Interviewer: The target is a PRC-barrel domain-containing protein from a Planctomycetia bacterium: MTFVLRYTTGEDVQLYDVIKTGNGNIGVIEKLLAPGSIDAEAFFVFDAGGVLIQENWDGKPGYLVMEADDIPEWEDTSFIRRGTARDLLPRS

The starting binder is a nanobody, numbered sequentially along its chain: QVQLVESGGGSVQAGGSLRLSCAASGVTNSIDATGWFRQAPGKQREFVAAIKLSDGRTYYADSVKGRFTITRDNAKNTMYLQMDSLKPEDTAVYYCNALARLPGGGRELYWGQGTQVTVSS

Where do they meet?

Designer: Around an aromatic patch on the target. The binder's A33, A50, N97, L99 and L109 gather around target F44, while its A50, K52 and Y59 meet target F46. Binder K52 also forms a salt bridge with target E67, and framework residues F37 and F47 rest against target A42 and E41. All structures and outcomes here are computed rather than measured, so every effect on binding is a prediction.

Interviewer: What does L109H do, in the binder's CDR3?

Designer: Predicted affinity decreases sharply. Leucine lies against target F43 and F44, and with the more polar histidine there is no reliable placement of the binder. This design may depend on that greasy contact.

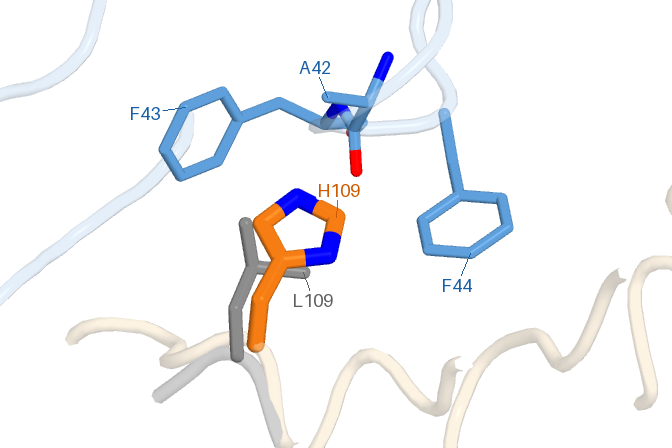
L109H beside target A42, F43 and F44, with the old side chain gray, the new one orange and the target's residues blue. Each close-up shows one of several predicted models, with close polar atoms joined by dashes; some don't hold up in repeat predictions, and the text doesn't count them.

Interviewer: And G35R, in CDR1?

Designer: It is predicted to be very harmful. Glycine just grazes target F44, and the arginine variant has no dependable docking position. A long, charged side chain probably cannot fit so close to that ring.

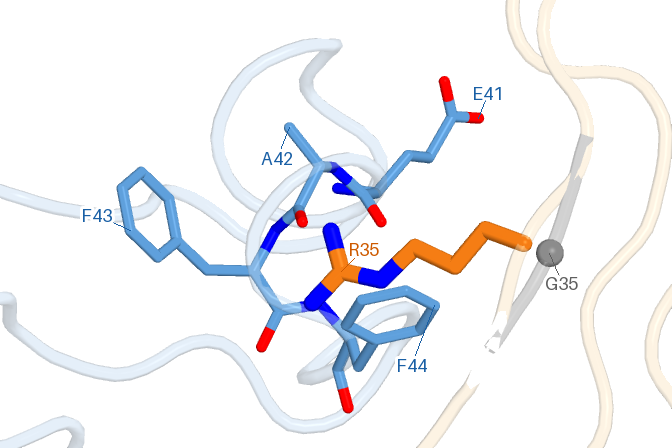
G35R near target E41, A42, F43 and F44.

Interviewer: What about T34L in CDR1, Y59W in CDR2, and G105V and R107Q in CDR3, together?

Designer: The modelled interaction gets stronger, making this the best design so far. Binder positions 105 and 107, previously making little contact, both form backbone hydrogen bonds with target Y63. Q107 also bonds to the backbone of target V65 and packs against that residue, which binder L99 leaves. Position 34 still brushes target F44, and 59 still covers target F46. Pairing CDR3 with the target's strand may explain the gain, but no edit is isolated.

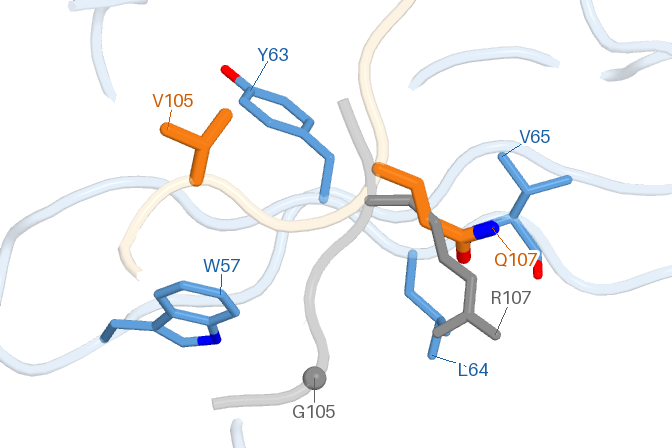
R107Q and G105V alongside target W57, Y63, L64 and V65.

Interviewer: How does R101P fare in CDR3?

Designer: It is inferior by the score. Arginine's light touch on target L64 disappears, which seems too little to explain the drop. Proline may also constrain the loop, or the positive charge may be missed on this acidic target.

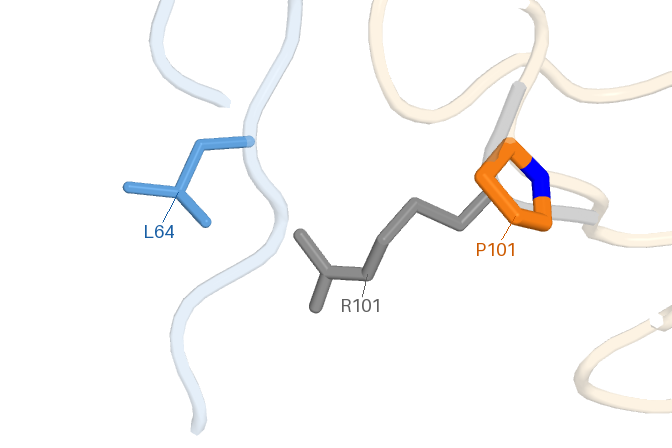
R101P near target L64.

Interviewer: Suppose L34A, N97F and G106I go in together?

Designer: The modelled interaction gets much weaker, and the complex becomes uncertain. Binder N97 normally packs against target F44 and hydrogen-bonds to the backbone of target A42, which a phenylalanine side chain cannot do. Binder L34 lies close to target F44, and G106 skims target W57 and Y63, where isoleucine might be crowded. Any of the edits could be responsible.

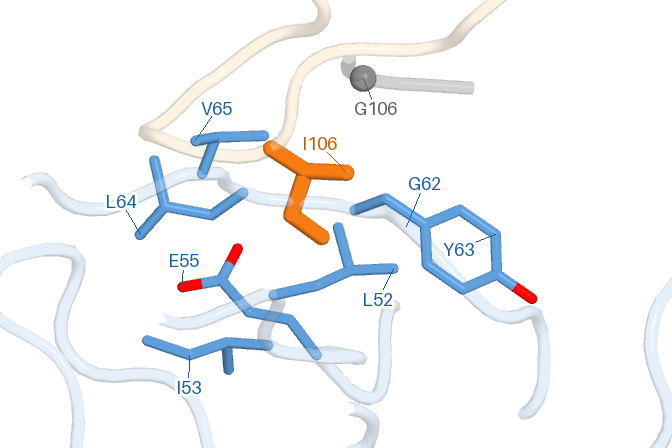
G106I among target residues including E55, Y63, L64 and V65.

Interviewer: What does L109H do on the best design so far?

Designer: Predicted affinity again decreases steeply. Here leucine sits against target A42 and F43, and replacing it leaves no trustworthy arrangement of the two proteins. The nonpolar contact still appears important.

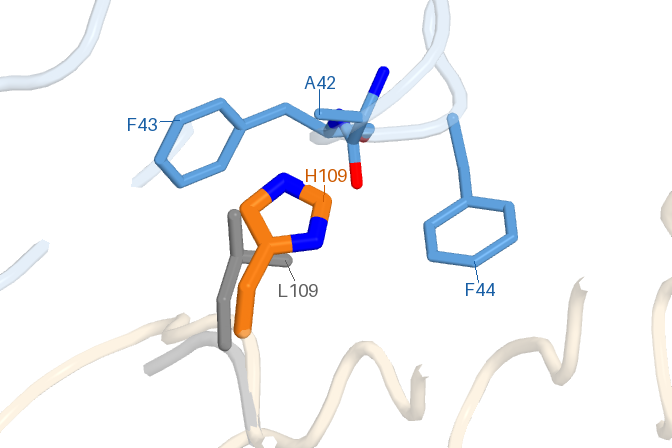
L109H next to target A42, F43 and F44.

Interviewer: And R57K and W59Y in CDR2, with Q107S?

Designer: Predicted affinity increases, and these edits are carried forward. Binder K57 forms a salt bridge with target D47, where arginine had no lasting contact, and Y59 keeps the packing on target F46. The binder shifts, with S107 pairing backbone to backbone with target V65 and the bonds to target Y63 gone. Binder R101 gains a salt bridge to target E73, G104 bonds to E73 through its backbone, and L99 returns to target V65. Better charge pairing plausibly outweighs lost contacts at target E41 and A42, though the credit belongs to the set.

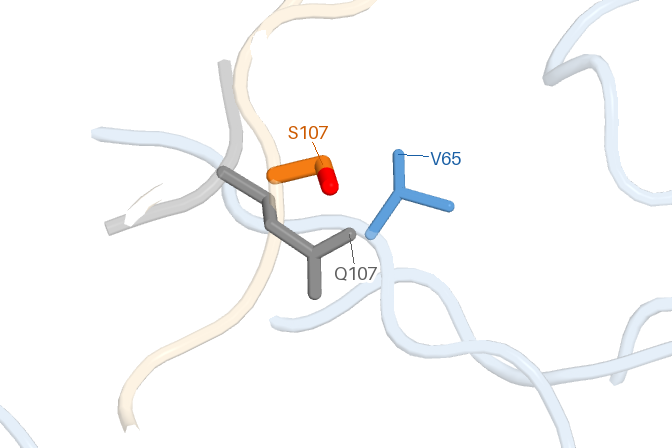
Q107S beside target V65.

Interviewer: What comes of Y59W with N97D and P103V?

Designer: The combination is predicted to be harmful. Binder W59 stays on target F46 and hydrogen-bonds to target D47, but D97 puts a negative charge against target F44, and V103 loses proline's faint contact with target E73. Binder R101 and S107 gain contacts along the strand, while L99, G104 and V105 lose theirs with target V65, E73 and G22. Burying aspartate or reshaping the loop could be the cost.

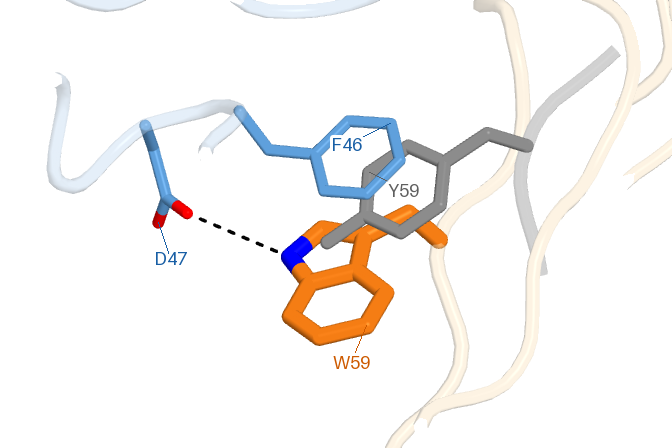
Y59W with target F46 and D47.

Interviewer: How about L109H in this background?

Designer: It is far inferior by the score. Histidine keeps leucine's packing on target F43 and F44 and bonds to the backbone of target A42. However, despite new bonds to the strand, the binder loses K57's salt bridge to target D47, G104's bond to target E73 and V105's contact with target G22. A reasonable local fit seems to come at the expense of distant contacts.

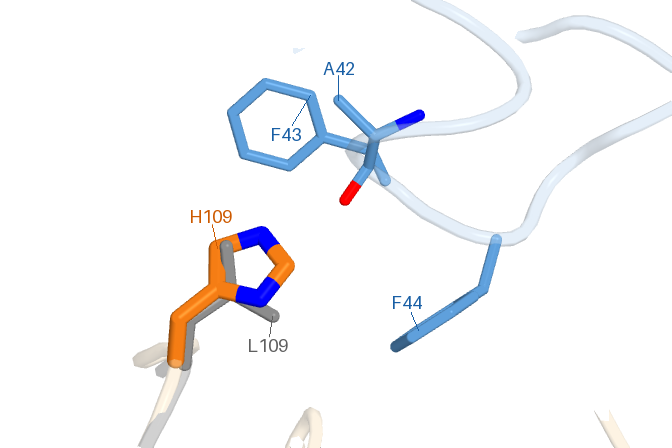
L109H against target A42, F43 and F44.

Interviewer: What happens with E108Q, in CDR3?

Designer: The modelled interaction gets weaker. Glutamate only brushes target Y63 and L64, whereas glutamine settles against target W57. Other contacts rearrange, and binder K52 loses its salt bridge with target E67, which may matter more than the new packing.

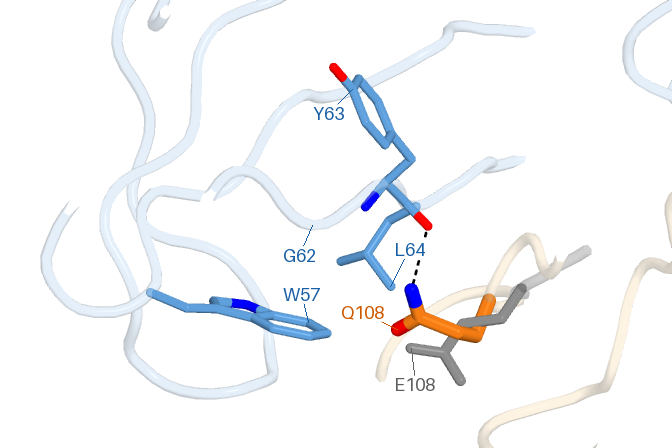
E108Q near target W57, G62, Y63 and L64.

Interviewer: And G106S alone?

Designer: Predicted affinity decreases greatly. Glycine lies lightly against target V65, M66 and E73, but serine meets target G62 instead. New hydrogen bonds form elsewhere, while binder K57, G104 and V105 let go of target D47, E73 and G22. The loop may need glycine's flexibility or tiny size to sit as it does.

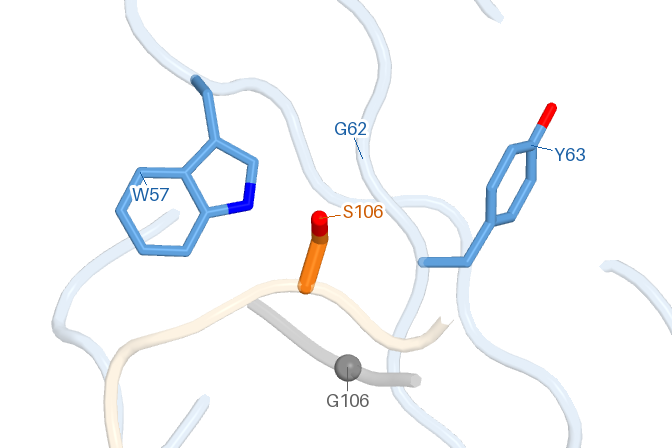
G106S near target W57, G62 and Y63.

Interviewer: What does D32K do, in CDR1?

Designer: It is predicted to be helpful and joins the best design so far. Aspartate has no stable partner, whereas lysine forms salt bridges with target E67 and D70. Binder F47 also gains contact with target F44. Reversing the charge probably turns repulsion from these acids into attraction.

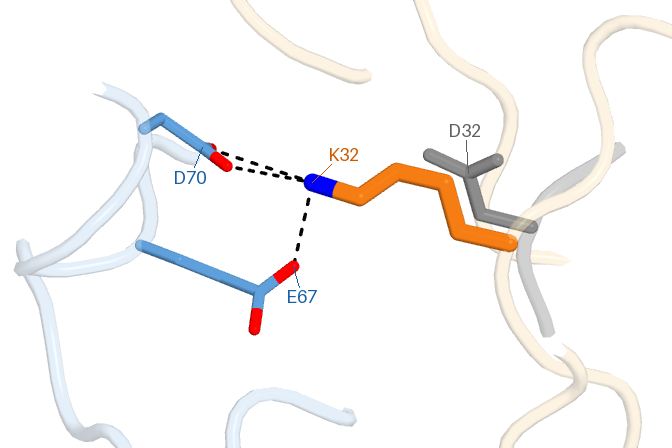
D32K with target E67 and D70.

Interviewer: And L109H, with K32 present?

Designer: This design is superior by the score, so H109 stays. Histidine preserves the packing on target F43 and F44 and adds a hydrogen bond to F43's backbone. Binder K52 gains packing on target F46, and E108 on target L64. Only D32K separates this from the previous L109H design, so K32's salt bridges may steady the binder enough for histidine to fit.

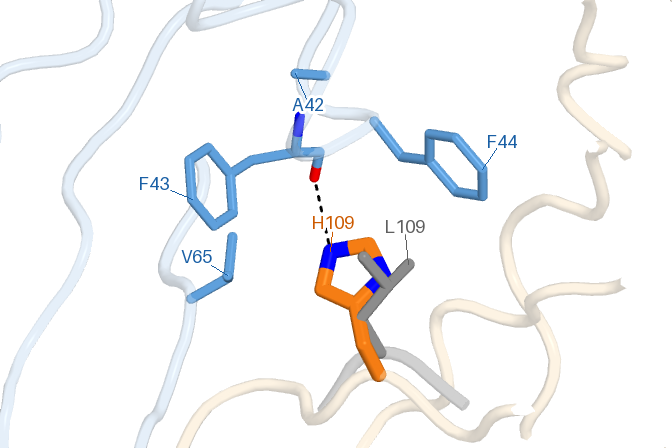
L109H among target A42, F43, F44 and V65.

Interviewer: What about L99D, in CDR3?

Designer: The modelled interaction gets far weaker, with no convincing bound position. Leucine spans target F44 and V65. Aspartate is shorter and charged, and is probably costly to bury between those nonpolar side chains.

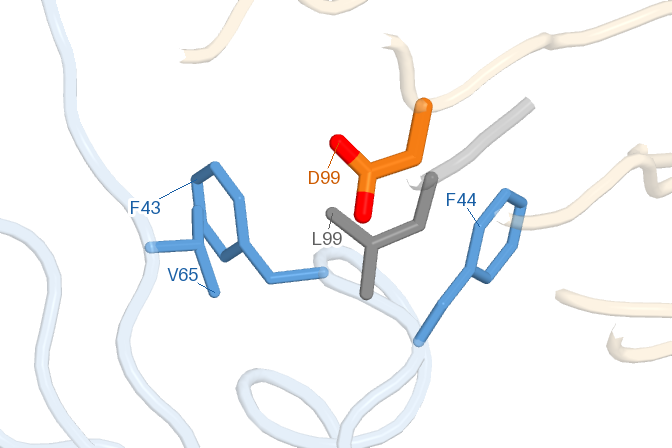
L99D near target F43, F44 and V65.

Interviewer: How does E108Q fare in the present design?

Designer: It is predicted to be harmless, with about the same result, and E108 is kept. Both side chains lie against target L64, so this contact does not seem to need the charge.

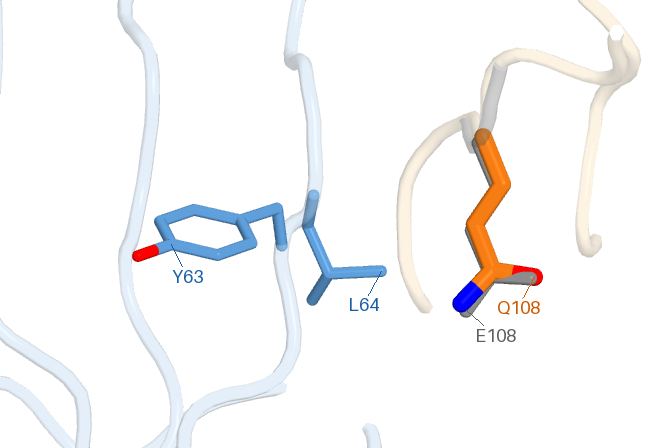
E108Q beside target Y63 and L64.

Interviewer: And S107T?

Designer: Predicted affinity decreases drastically, and the binder's placement becomes unclear. Serine's backbone pairs with that of target V65. Earlier designs accommodate larger arginine and glutamine here, so threonine's branching next to the backbone is a likelier problem than size alone.

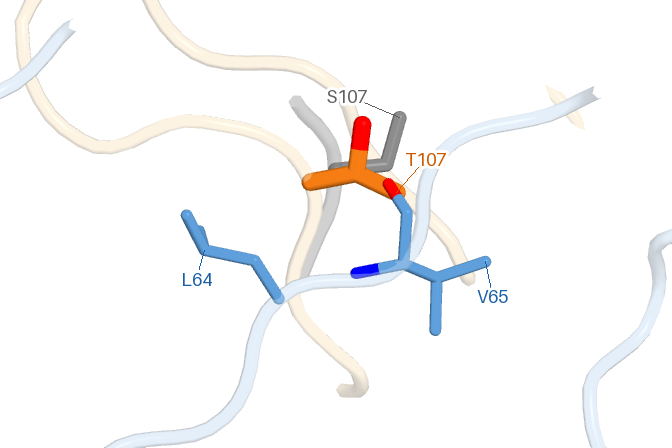
S107T next to target L64 and V65.

Interviewer: What do L34I, V105I, G106D and S107E do together?

Designer: They are predicted to be very harmful, leaving no credible complex. Binder L34 only grazes target F44, but V105 nestles against target G22, N23 and L64, and G106 and S107 run along target V65. Adding acids near target E73 and losing the glycine are plausible causes, though they cannot be separated.

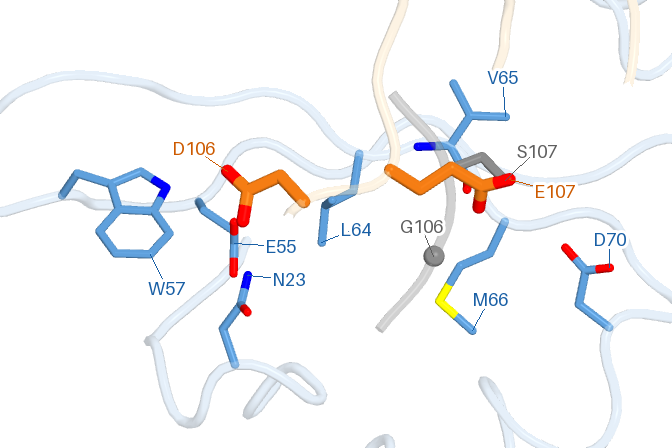
G106D and S107E among target residues including N23, E55, V65 and D70.

Interviewer: And L34Y, V105A, G106A and S107G?

Designer: That design is greatly inferior by the score, without a well-defined docking position. Tyrosine adds bulk near target F44. In the binder's loop, A105 offers less surface to target G22, N23 and L64, A106 replaces the flexible glycine, and G107 may loosen the pairing with target V65. Which matters most is unresolved.

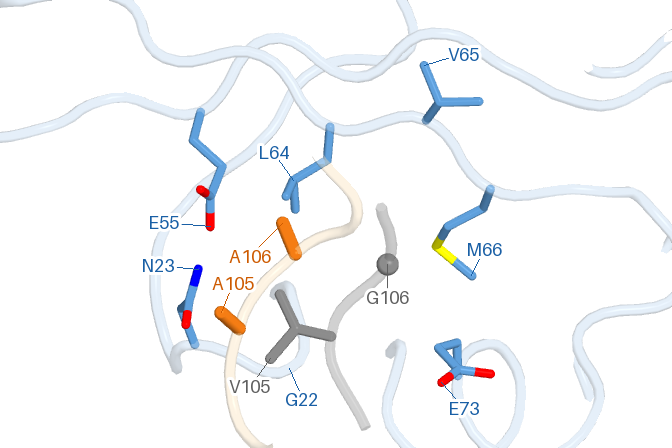
V105A and G106A near target residues including G22, N23, L64 and E73.

Interviewer: What about G35K, L99P, R101E and G104I?

Designer: The modelled interaction gets much weaker, and no binding arrangement is reliable. Lysine may crowd target F44, while proline replaces the leucine that covers target F44 and V65. Glutamate puts a like charge where binder R101 pairs with target E73, and isoleucine could disturb G104's backbone bond to the same residue. Each is a possible cause.

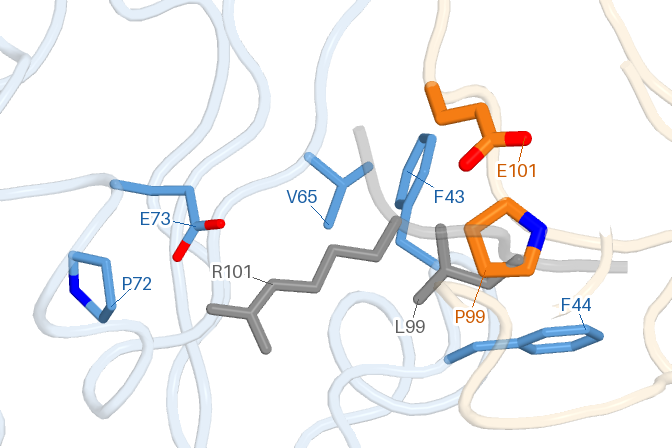
L99P and R101E near target F43, F44, V65, P72 and E73.

Interviewer: Which design is best overall?

Designer: The one carrying D32K, T34L, R57K, G105V, R107S and L109H. Its predicted affinity is far above the start's, and its interface is modelled with confidence: QVQLVESGGGSVQAGGSLRLSCAASGVTNSIKALGWFRQAPGKQREFVAAIKLSDGKTYYADSVKGRFTITRDNAKNTMYLQMDSLKPEDTAVYYCNALARLPGVGSEHYWGQGTQVTVSS

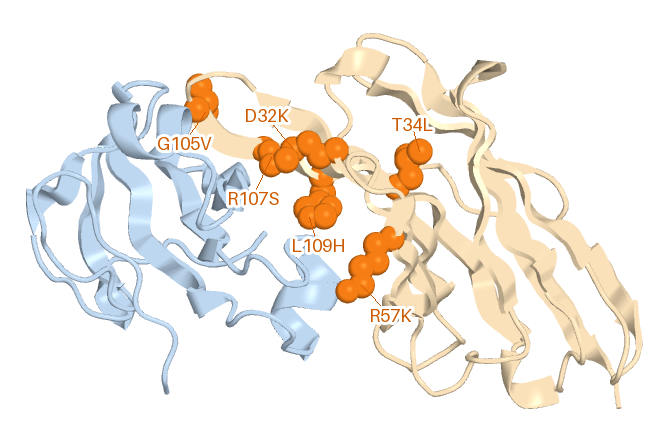
The whole final complex, with the target pale blue, the binder pale orange and side chains that differ from the start as orange spheres.

Interviewer: What does this target want from a binder?

Designer: The predictions favor a mostly nonpolar cover for target F44 and F46, made from small A33 and A50, aromatic F37, F47 and Y59, and L99, alongside neutral N97. Around it they favor positive side chains facing the target's acids: binder K32 at E67 and D70, K52 at E67, K57 at D47, and R101 at E73.

Along the target's strand, they favor a CDR3 with V105 against target L64 and S107 pairing with target V65's backbone. Binder histidine 109 is favored only once K32 is present, and leucine otherwise. The things to avoid are bulk at binder G35, replacing G106, charge at 99, proline at 101 and threonine at 107.